Biochemist: The target is an ABM domain-containing protein, with this sequence: MTTGTTTTVELTRFKVPADRADELLQARPAMIADFRADREGFLDAQLIRVDDETWLDVVWWRSSEDFAASREKGANLPGIKAFFAPIAELVSAEEGVTSDHIPGREISPPPVR

The starting minibinder is: MTFKEILEQKLEEIYDGYLAGRLTREDVRRAVFRAGMDFMDAVEDDDGDDEEDADAGRVAYRAMYDAHDFLKANQ

Predicted starting complex, target first:
Amino acid sequence: MTTGTTTTVELTRFKVPADRADELLQARPAMIADFRADREGFLDAQLIRVDDETWLDVVWWRSSEDFAASREKGANLPGIKAFFAPIAELVSAEEGVTSDHIPGREISPPPVR
Amino acid sequence: MTFKEILEQKLEEIYDGYLAGRLTREDVRRAVFRAGMDFMDAVEDDDGDDEEDADAGRVAYRAMYDAHDFLKANQ
């Protein structure tokens, strides 16, 4: 790892009844489209299923300020609201900052300048 | 009573239930999330415009996160 631009990472853990998991997944593309269109500094996201009812949403932000601005907007758009609809409980919400990135394997050419 | 006042009353009932020992921490998290979703739905169904719907989403989202702060302060 040569240079590290730190990014802010949002970690949100939540419960979805197992019979509503497909609804959650079906709503994800529109939620991401709303983030892409409306959330300055949104970089990427990975939705992870931890067990039958537990999910972890990992979202990368350019900065803590961009994440805070997103949080202030909340569920302001239809795709975001639809993604929340099957959720039964917000278990935890955490913010972190990346410290490094040391790839396990080289999977792409080195970045161009 | 406004939709926001109804939400606030429901949140007070939830927090009082927790402090009285009637609700678990999980019960609070679930009840707050449901109250927020119900609030958002009520505003949307009341023929609100996009700005009112967005404000409701902001308020509901804030309530969900405030529940974590409340539980931390009252563990």
């Amino acid at each position: 790892m040569t240079t590290g631009t730190t990014t802010t990472v949002e970690l949100t853990r939540f419960k979805v009844p197992a019979d509503r998991a497909d609804e959650l997944l079906q709503a994800r593309p529109a939620m991401i489209a709303d983030f892409r269109a409306d959330r300055e500094g949104f970089l990427d996201a990975q939705l992870i299923r931890v067990d039958d009812e537990t999910w972890l949403d990992v979202v990368w932000w350019r900065s803590s300020e961009d994440f805070a601005a997103s949080r202030e907007k909340g569920a302001n758009l239809p795709g975001i609201k639809a993604f929340f609809a099957p959720i039964a409980e917000l278990v935890s919400a955490e913010e972190g900052v990346t410290s490094d990135h040391i790839p396990g394997r080289e999977i792409s050419p080195p970045p161009v300048r | 009573m406004t939709f926001k006042e109804i939400l606030e009353q429901k949140l007070e009932e939830i927090y009082d239930g927790y402090l009285a020992g009637r609700l678990t921490r999980e019960d609070v998290r679930r009840a707050v999330f449901r109250a927020g979703m119900d609030f958002m739905d009520a505003v949307e169904d009341d023929d609100g415009d996009d700005e009112e719907d967005a404000d409701a989403g902001r308020v509901a989202y804030r309530a969900m996160y405030d529940a974590h702060d409340f539980l931390k302060a009252n563990q």

Structural biologist: Every structure and binding outcome here comes from computation rather than experiment.

Biochemist: Is predicted binding tighter or looser after the first trial, R25A/R58K in the binder?

Structural biologist: Tighter, so this becomes the parent sequence for further mutations. On helix 3, R58 rests against target E72 and K73, whereas lysine concentrates on E72 and forms a salt bridge. Binder M40 also gains a backbone hydrogen bond to target K81. Position 25, on helix 2, has no lasting target contact either way. Neither mutation can take the credit alone.

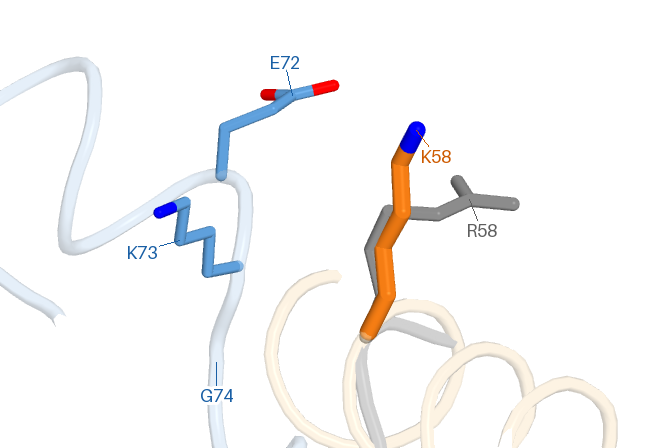
R58K beside target E72, K73 and G74, with the old side chain gray, the new one orange and target residues blue. Each close-up shows one of several predicted models, with close polar atoms joined by dashes; the discussion ignores those that don't recur across predictions.

Biochemist: Does E44Y strengthen binding to the target?

Structural biologist: No, predicted binding gets weaker, so E44 stays. This helix 2 glutamate forms a salt bridge with target K81, while tyrosine finds no steady partner. Binder M40 also loses its hold on K81, which suggests the negative charge helps keep that lysine in place.

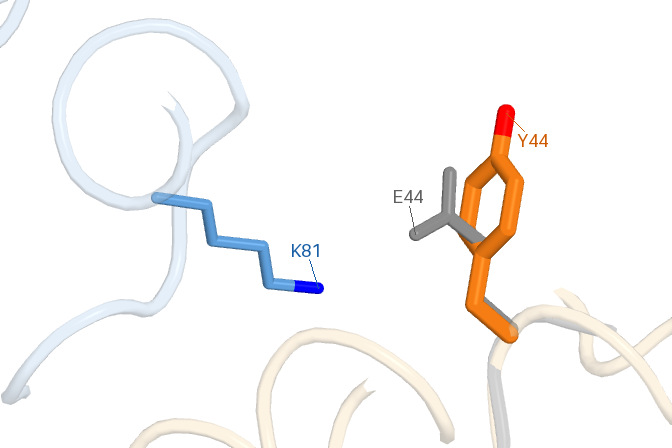
E44Y with target K81.

Biochemist: Is R29H/K58E neutral as far as binding goes?

Structural biologist: No, it's predicted to be highly detrimental, and both are dropped. In the parent sequence, R29 on helix 2 lies against target E89 and V91, pairing with the charge of E89, while binder K58 pairs with target E72. The variant cannot be placed reliably, so its contacts are unknown. Removing positive charges beside two target glutamates is a plausible cause.

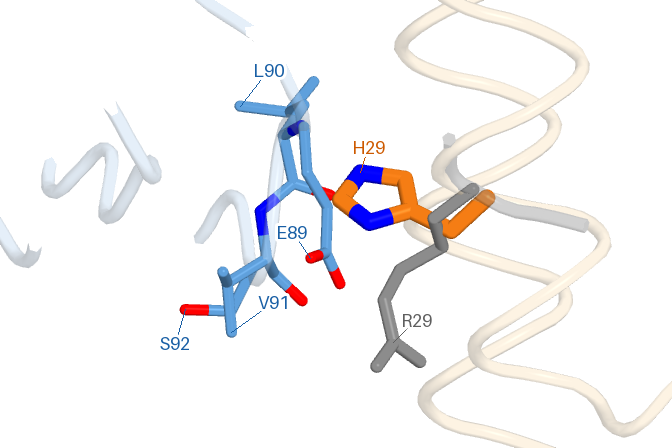
R29H laid onto the parent's pose, near target E89, L90, V91 and S92.

Biochemist: Does H68L help or hurt?

Structural biologist: It helps predicted binding greatly and joins the parent sequence. The helix 3 histidine touches target strand residues L90, V91 and S92 and hydrogen-bonds to the L90 backbone. Leucine gives up that bond and covers L90, S92 and A93. Elsewhere, binder F33 reaches target F84, while binder M40 loses its hydrogen bond to target K81. A nonpolar fit against this strand seems worth more than histidine's polar contact.

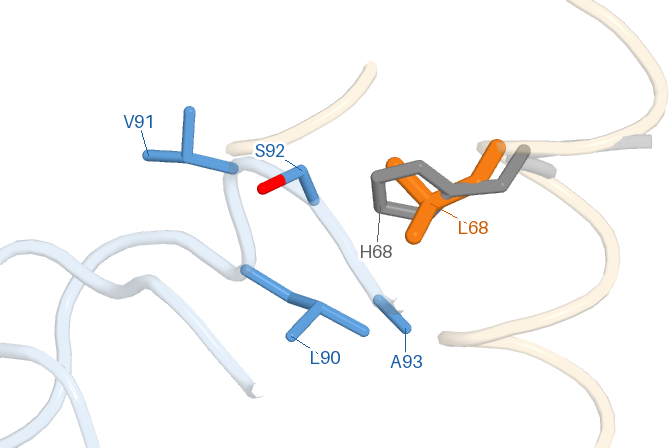
H68L against target L90, V91, S92 and A93.

Biochemist: Is R29M/L68F deleterious to binding?

Structural biologist: Yes, severely so in the prediction, and neither is kept. Methionine loses the salt bridge to target E89 and only grazes E89 and L90. Phenylalanine retains leucine's partners and adds target V91. The lost charge could be responsible, or the ring could be too bulky; this trial cannot separate them.

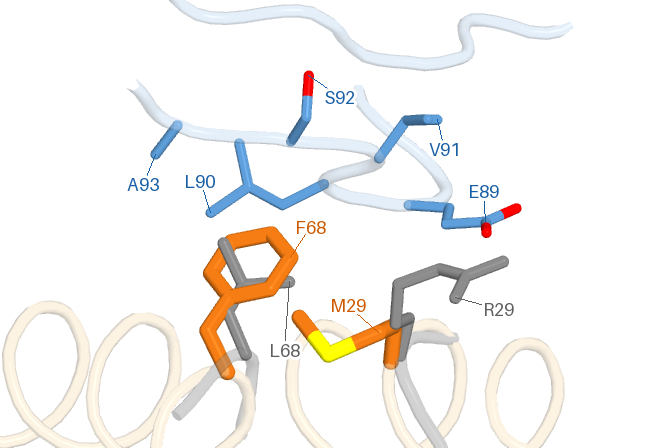
L68F and R29M along target residues E89 to A93.

Biochemist: Tighter or looser binding after F33W/Y65K?

Structural biologist: Much looser, as modelled, so the parent sequence stands. F33 on helix 2 nestles against target F84, I87, A88, E89 and L90; tryptophan lets go of E89 and hydrogen-bonds to the I87 backbone. Y65 on helix 3 covers target R71, L90 and A93, none of which lysine holds. Binder M64 gains target L90, but binder M37 loses target A85, and binder M40 and D41 lose target K81. Either mutation might unsettle the packing.

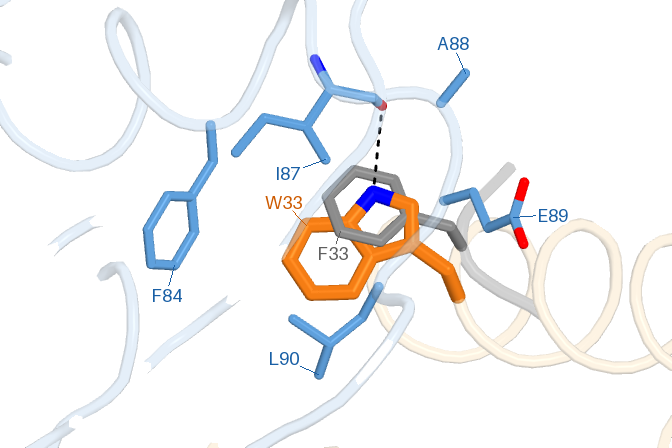
F33W among target F84, I87, A88, E89 and L90.

Biochemist: Does going back to arginine with K58R strengthen binding?

Structural biologist: No, predicted binding stays about the same, and K58 remains. Both positive side chains lean on target E72 here. The first trial's gain may therefore owe something to R25A, or lysine's advantage may depend on the surrounding sequence.

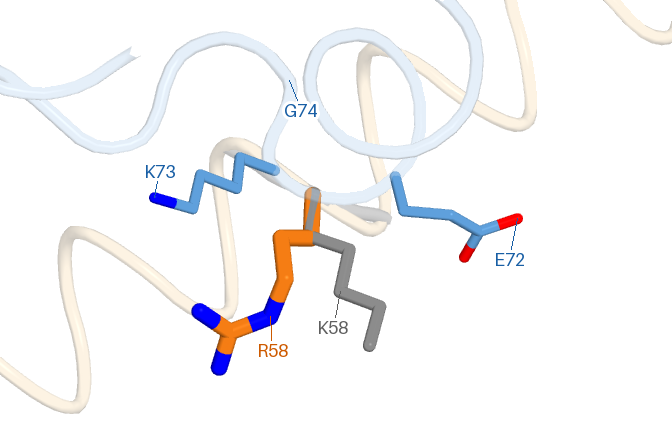
K58R beside target E72, K73 and G74.

Biochemist: Is D47G a neutral change?

Structural biologist: Yes, it's computed to be neutral, and it isn't carried forward. Position 47 sits in a binder loop where neither residue engages the target consistently, which probably explains why removing the charge matters little.

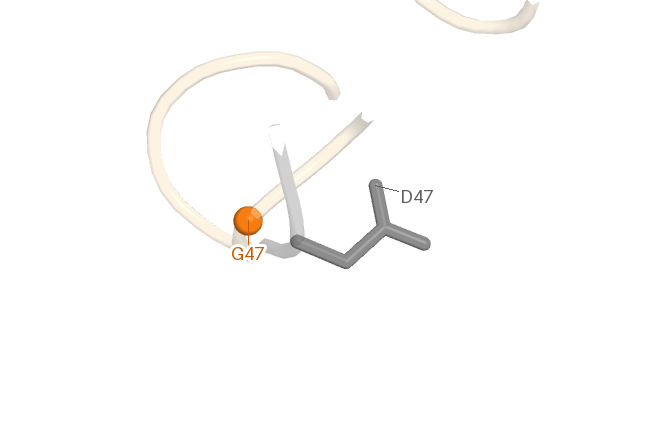
D47G, with no target residue near enough to be drawn.

Biochemist: Does Y65F help or hurt?

Structural biologist: Neither, by prediction, so Y65 stays. Both rings lie against target R71, L90 and A93, suggesting that the ring does the work and the hydroxyl is dispensable.

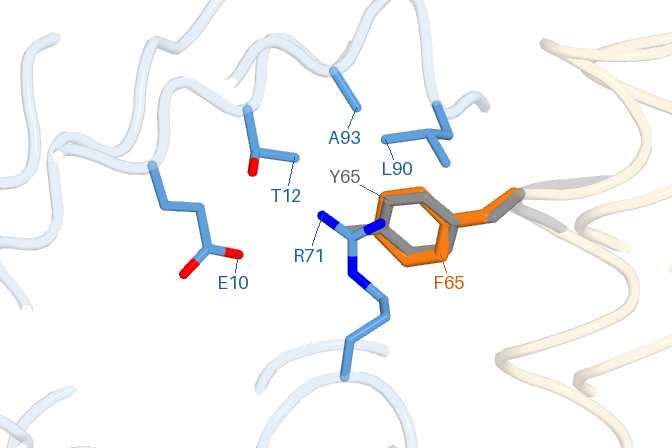
Y65F with target E10, T12, R71, L90 and A93.

Biochemist: Is K58L deleterious to binding?

Structural biologist: No, it is expected to be neutral, and the parent sequence is unchanged. Lysine touches target E72, and leucine touches both E72 and K73. A hydrocarbon side chain apparently serves here without a positive charge.

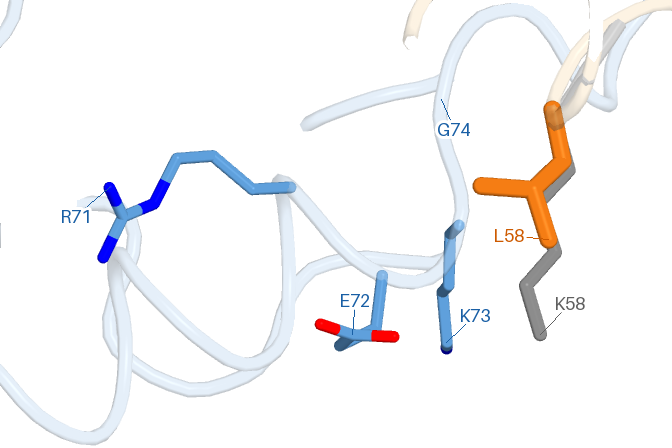
K58L near target R71, E72, K73 and G74.

Biochemist: Tighter or looser after M40W?

Structural biologist: Neither, really, in the prediction, so M40 stays. On helix 2, methionine meets target K81, and tryptophan extends to target A75 as well. Binder E44 gains packing against K81, but binder M37 loses target A85, binder K58 loses target E72, and binder G57 loses its backbone hydrogen bond with A75. The gains and losses may cancel.

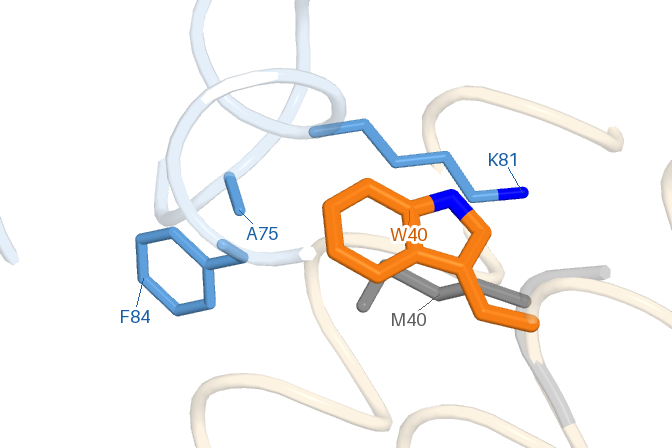
M40W beside target A75, K81 and F84.

Biochemist: Does R30V strengthen binding?

Structural biologist: No, modelled binding weakens, and R30 is retained. Valine still touches target E89 from helix 2 but cannot reproduce arginine's salt bridge. Target K81 also trades a salt bridge with binder D41 for a backbone hydrogen bond with binder D53. I infer that E89 favors an opposite charge over contact alone.

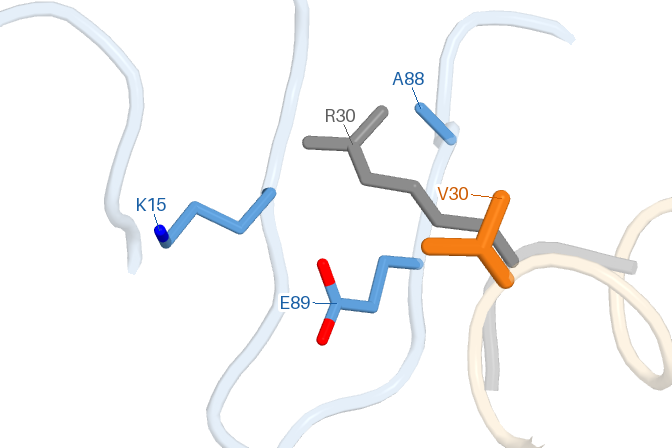
R30V with target K15, A88 and E89.

Biochemist: Is M37I/K58R neutral for binding?

Structural biologist: Yes, it's predicted to be neutral, and neither is adopted. M37 on helix 2 spans K81, F84 and A85 of a target helix, while the shorter isoleucine reaches only F84. Arginine at 58 keeps target E72 and adds K73. Holding F84 may be enough for position 37, though the mutations could offset each other.

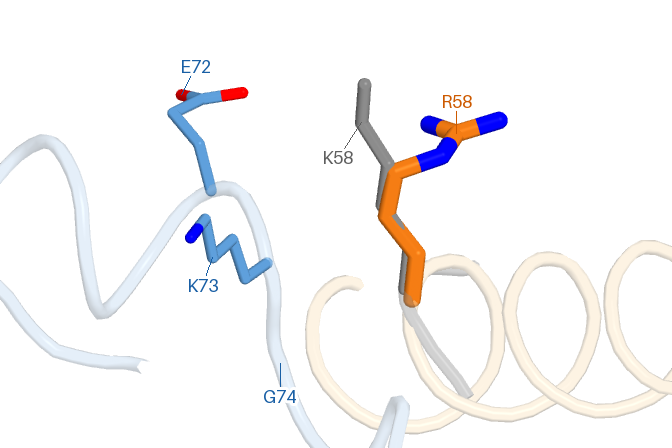
K58R next to target E72, K73 and G74.

Biochemist: Does G57A help or hurt?

Structural biologist: It hurts predicted binding badly, so glycine stays. G57 on helix 3 makes a backbone-to-backbone hydrogen bond with A75 in a target loop. Alanine loses it and touches target N76 instead. Binder M37, M40 and A54 also lose target A85, K81 and N76, respectively. Even a methyl group seems enough to hold the backbones apart.

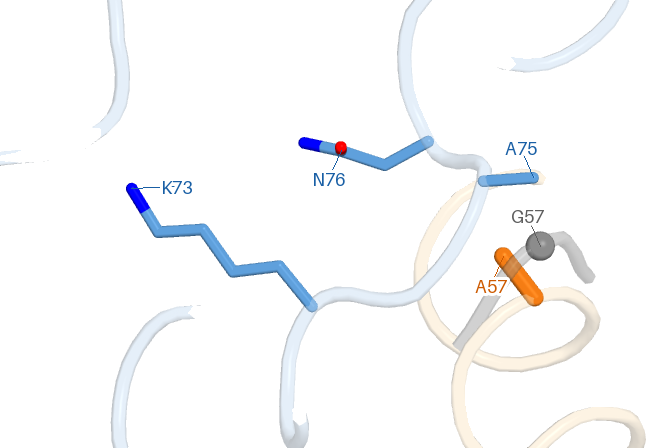
G57A beside target K73, A75 and N76.

Biochemist: Is M40R deleterious to binding of the target?

Structural biologist: Yes, the predicted loss is large, and it is set aside. Methionine rests on target K81, whereas arginine only brushes A75 and K81. Binder F33 and M37 both come away from target F84, and M37 from target A85 too. Positive charge beside K81 is a likely problem, since the bulky but uncharged tryptophan is tolerated.

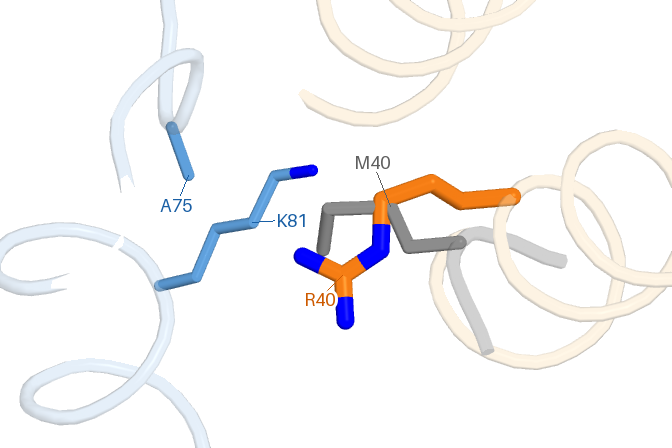
M40R near target A75 and K81.

Biochemist: Tighter or looser binding after E12R/M37I?

Structural biologist: Neither, as computed, so the parent sequence holds. Position 12 on helix 1 has no stable target contact with either charge. Isoleucine again keeps target F84 while giving up K81 and A85, supporting the idea that F84 is its important partner.

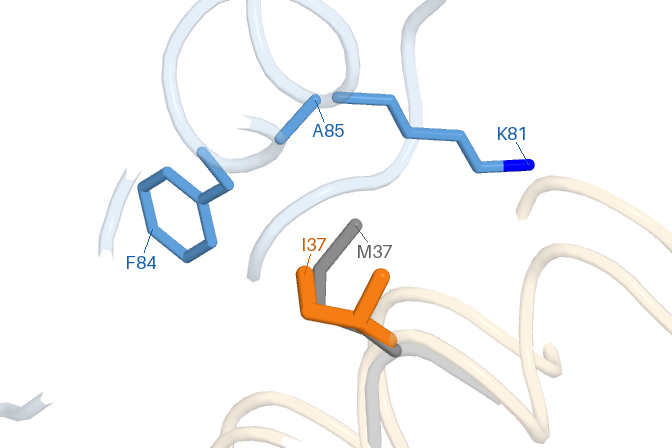
M37I against target K81, F84 and A85.

Biochemist: Does Y61V strengthen binding?

Structural biologist: Yes, it strengthens predicted binding and is kept. Tyrosine on helix 3 contacts target R71, G74 and F84. Valine keeps G74 and F84, leaves R71 and picks up A75. The smaller nonpolar side chain may fit more comfortably against the target loop.

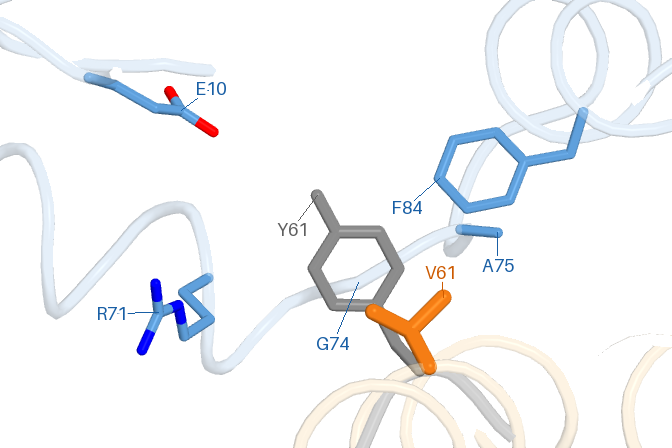
Y61V among target E10, R71, G74, A75 and F84.

Biochemist: Which design ranks best overall?

Structural biologist: The one carrying R25A/R58K/Y61V/H68L, predicted to bind far better than the start: MTFKEILEQKLEEIYDGYLAGRLTAEDVRRAVFRAGMDFMDAVEDDDGDDEEDADAGKVAVRAMYDALDFLKANQ

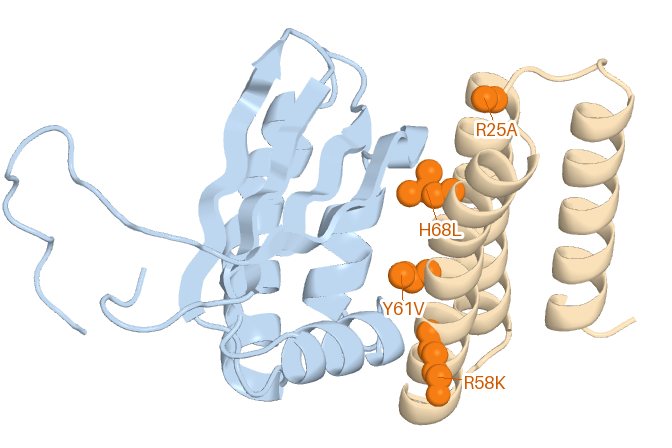
The whole final complex, with the target pale blue, the binder pale orange and side chains that differ from the start as orange spheres.

Biochemist: What does this target want from a binder?

Structural biologist: The predictions favor a nonpolar face on helices 2 and 3, covering target F84 and the strand around L90. On the binder, that means phenylalanine at 33, methionine or isoleucine at 37, valine at 61, tyrosine or phenylalanine at 65 and leucine at 68. Glycine at 57 lets the backbone meet target A75.

Around that face, they favor complementary charges: binder R29 and R30 for target E89, and binder D41 and E44 for target K81, with an uncharged methionine or tryptophan at 40. Binder position 58 accepts lysine, arginine or leucine.

They disfavor alanine at 57, arginine at 40 and removing the salt bridges at 30 or 44. R29H/K58E, R29M/L68F and F33W/Y65K are also pairs to avoid, though the predictions do not say which member of each does the damage.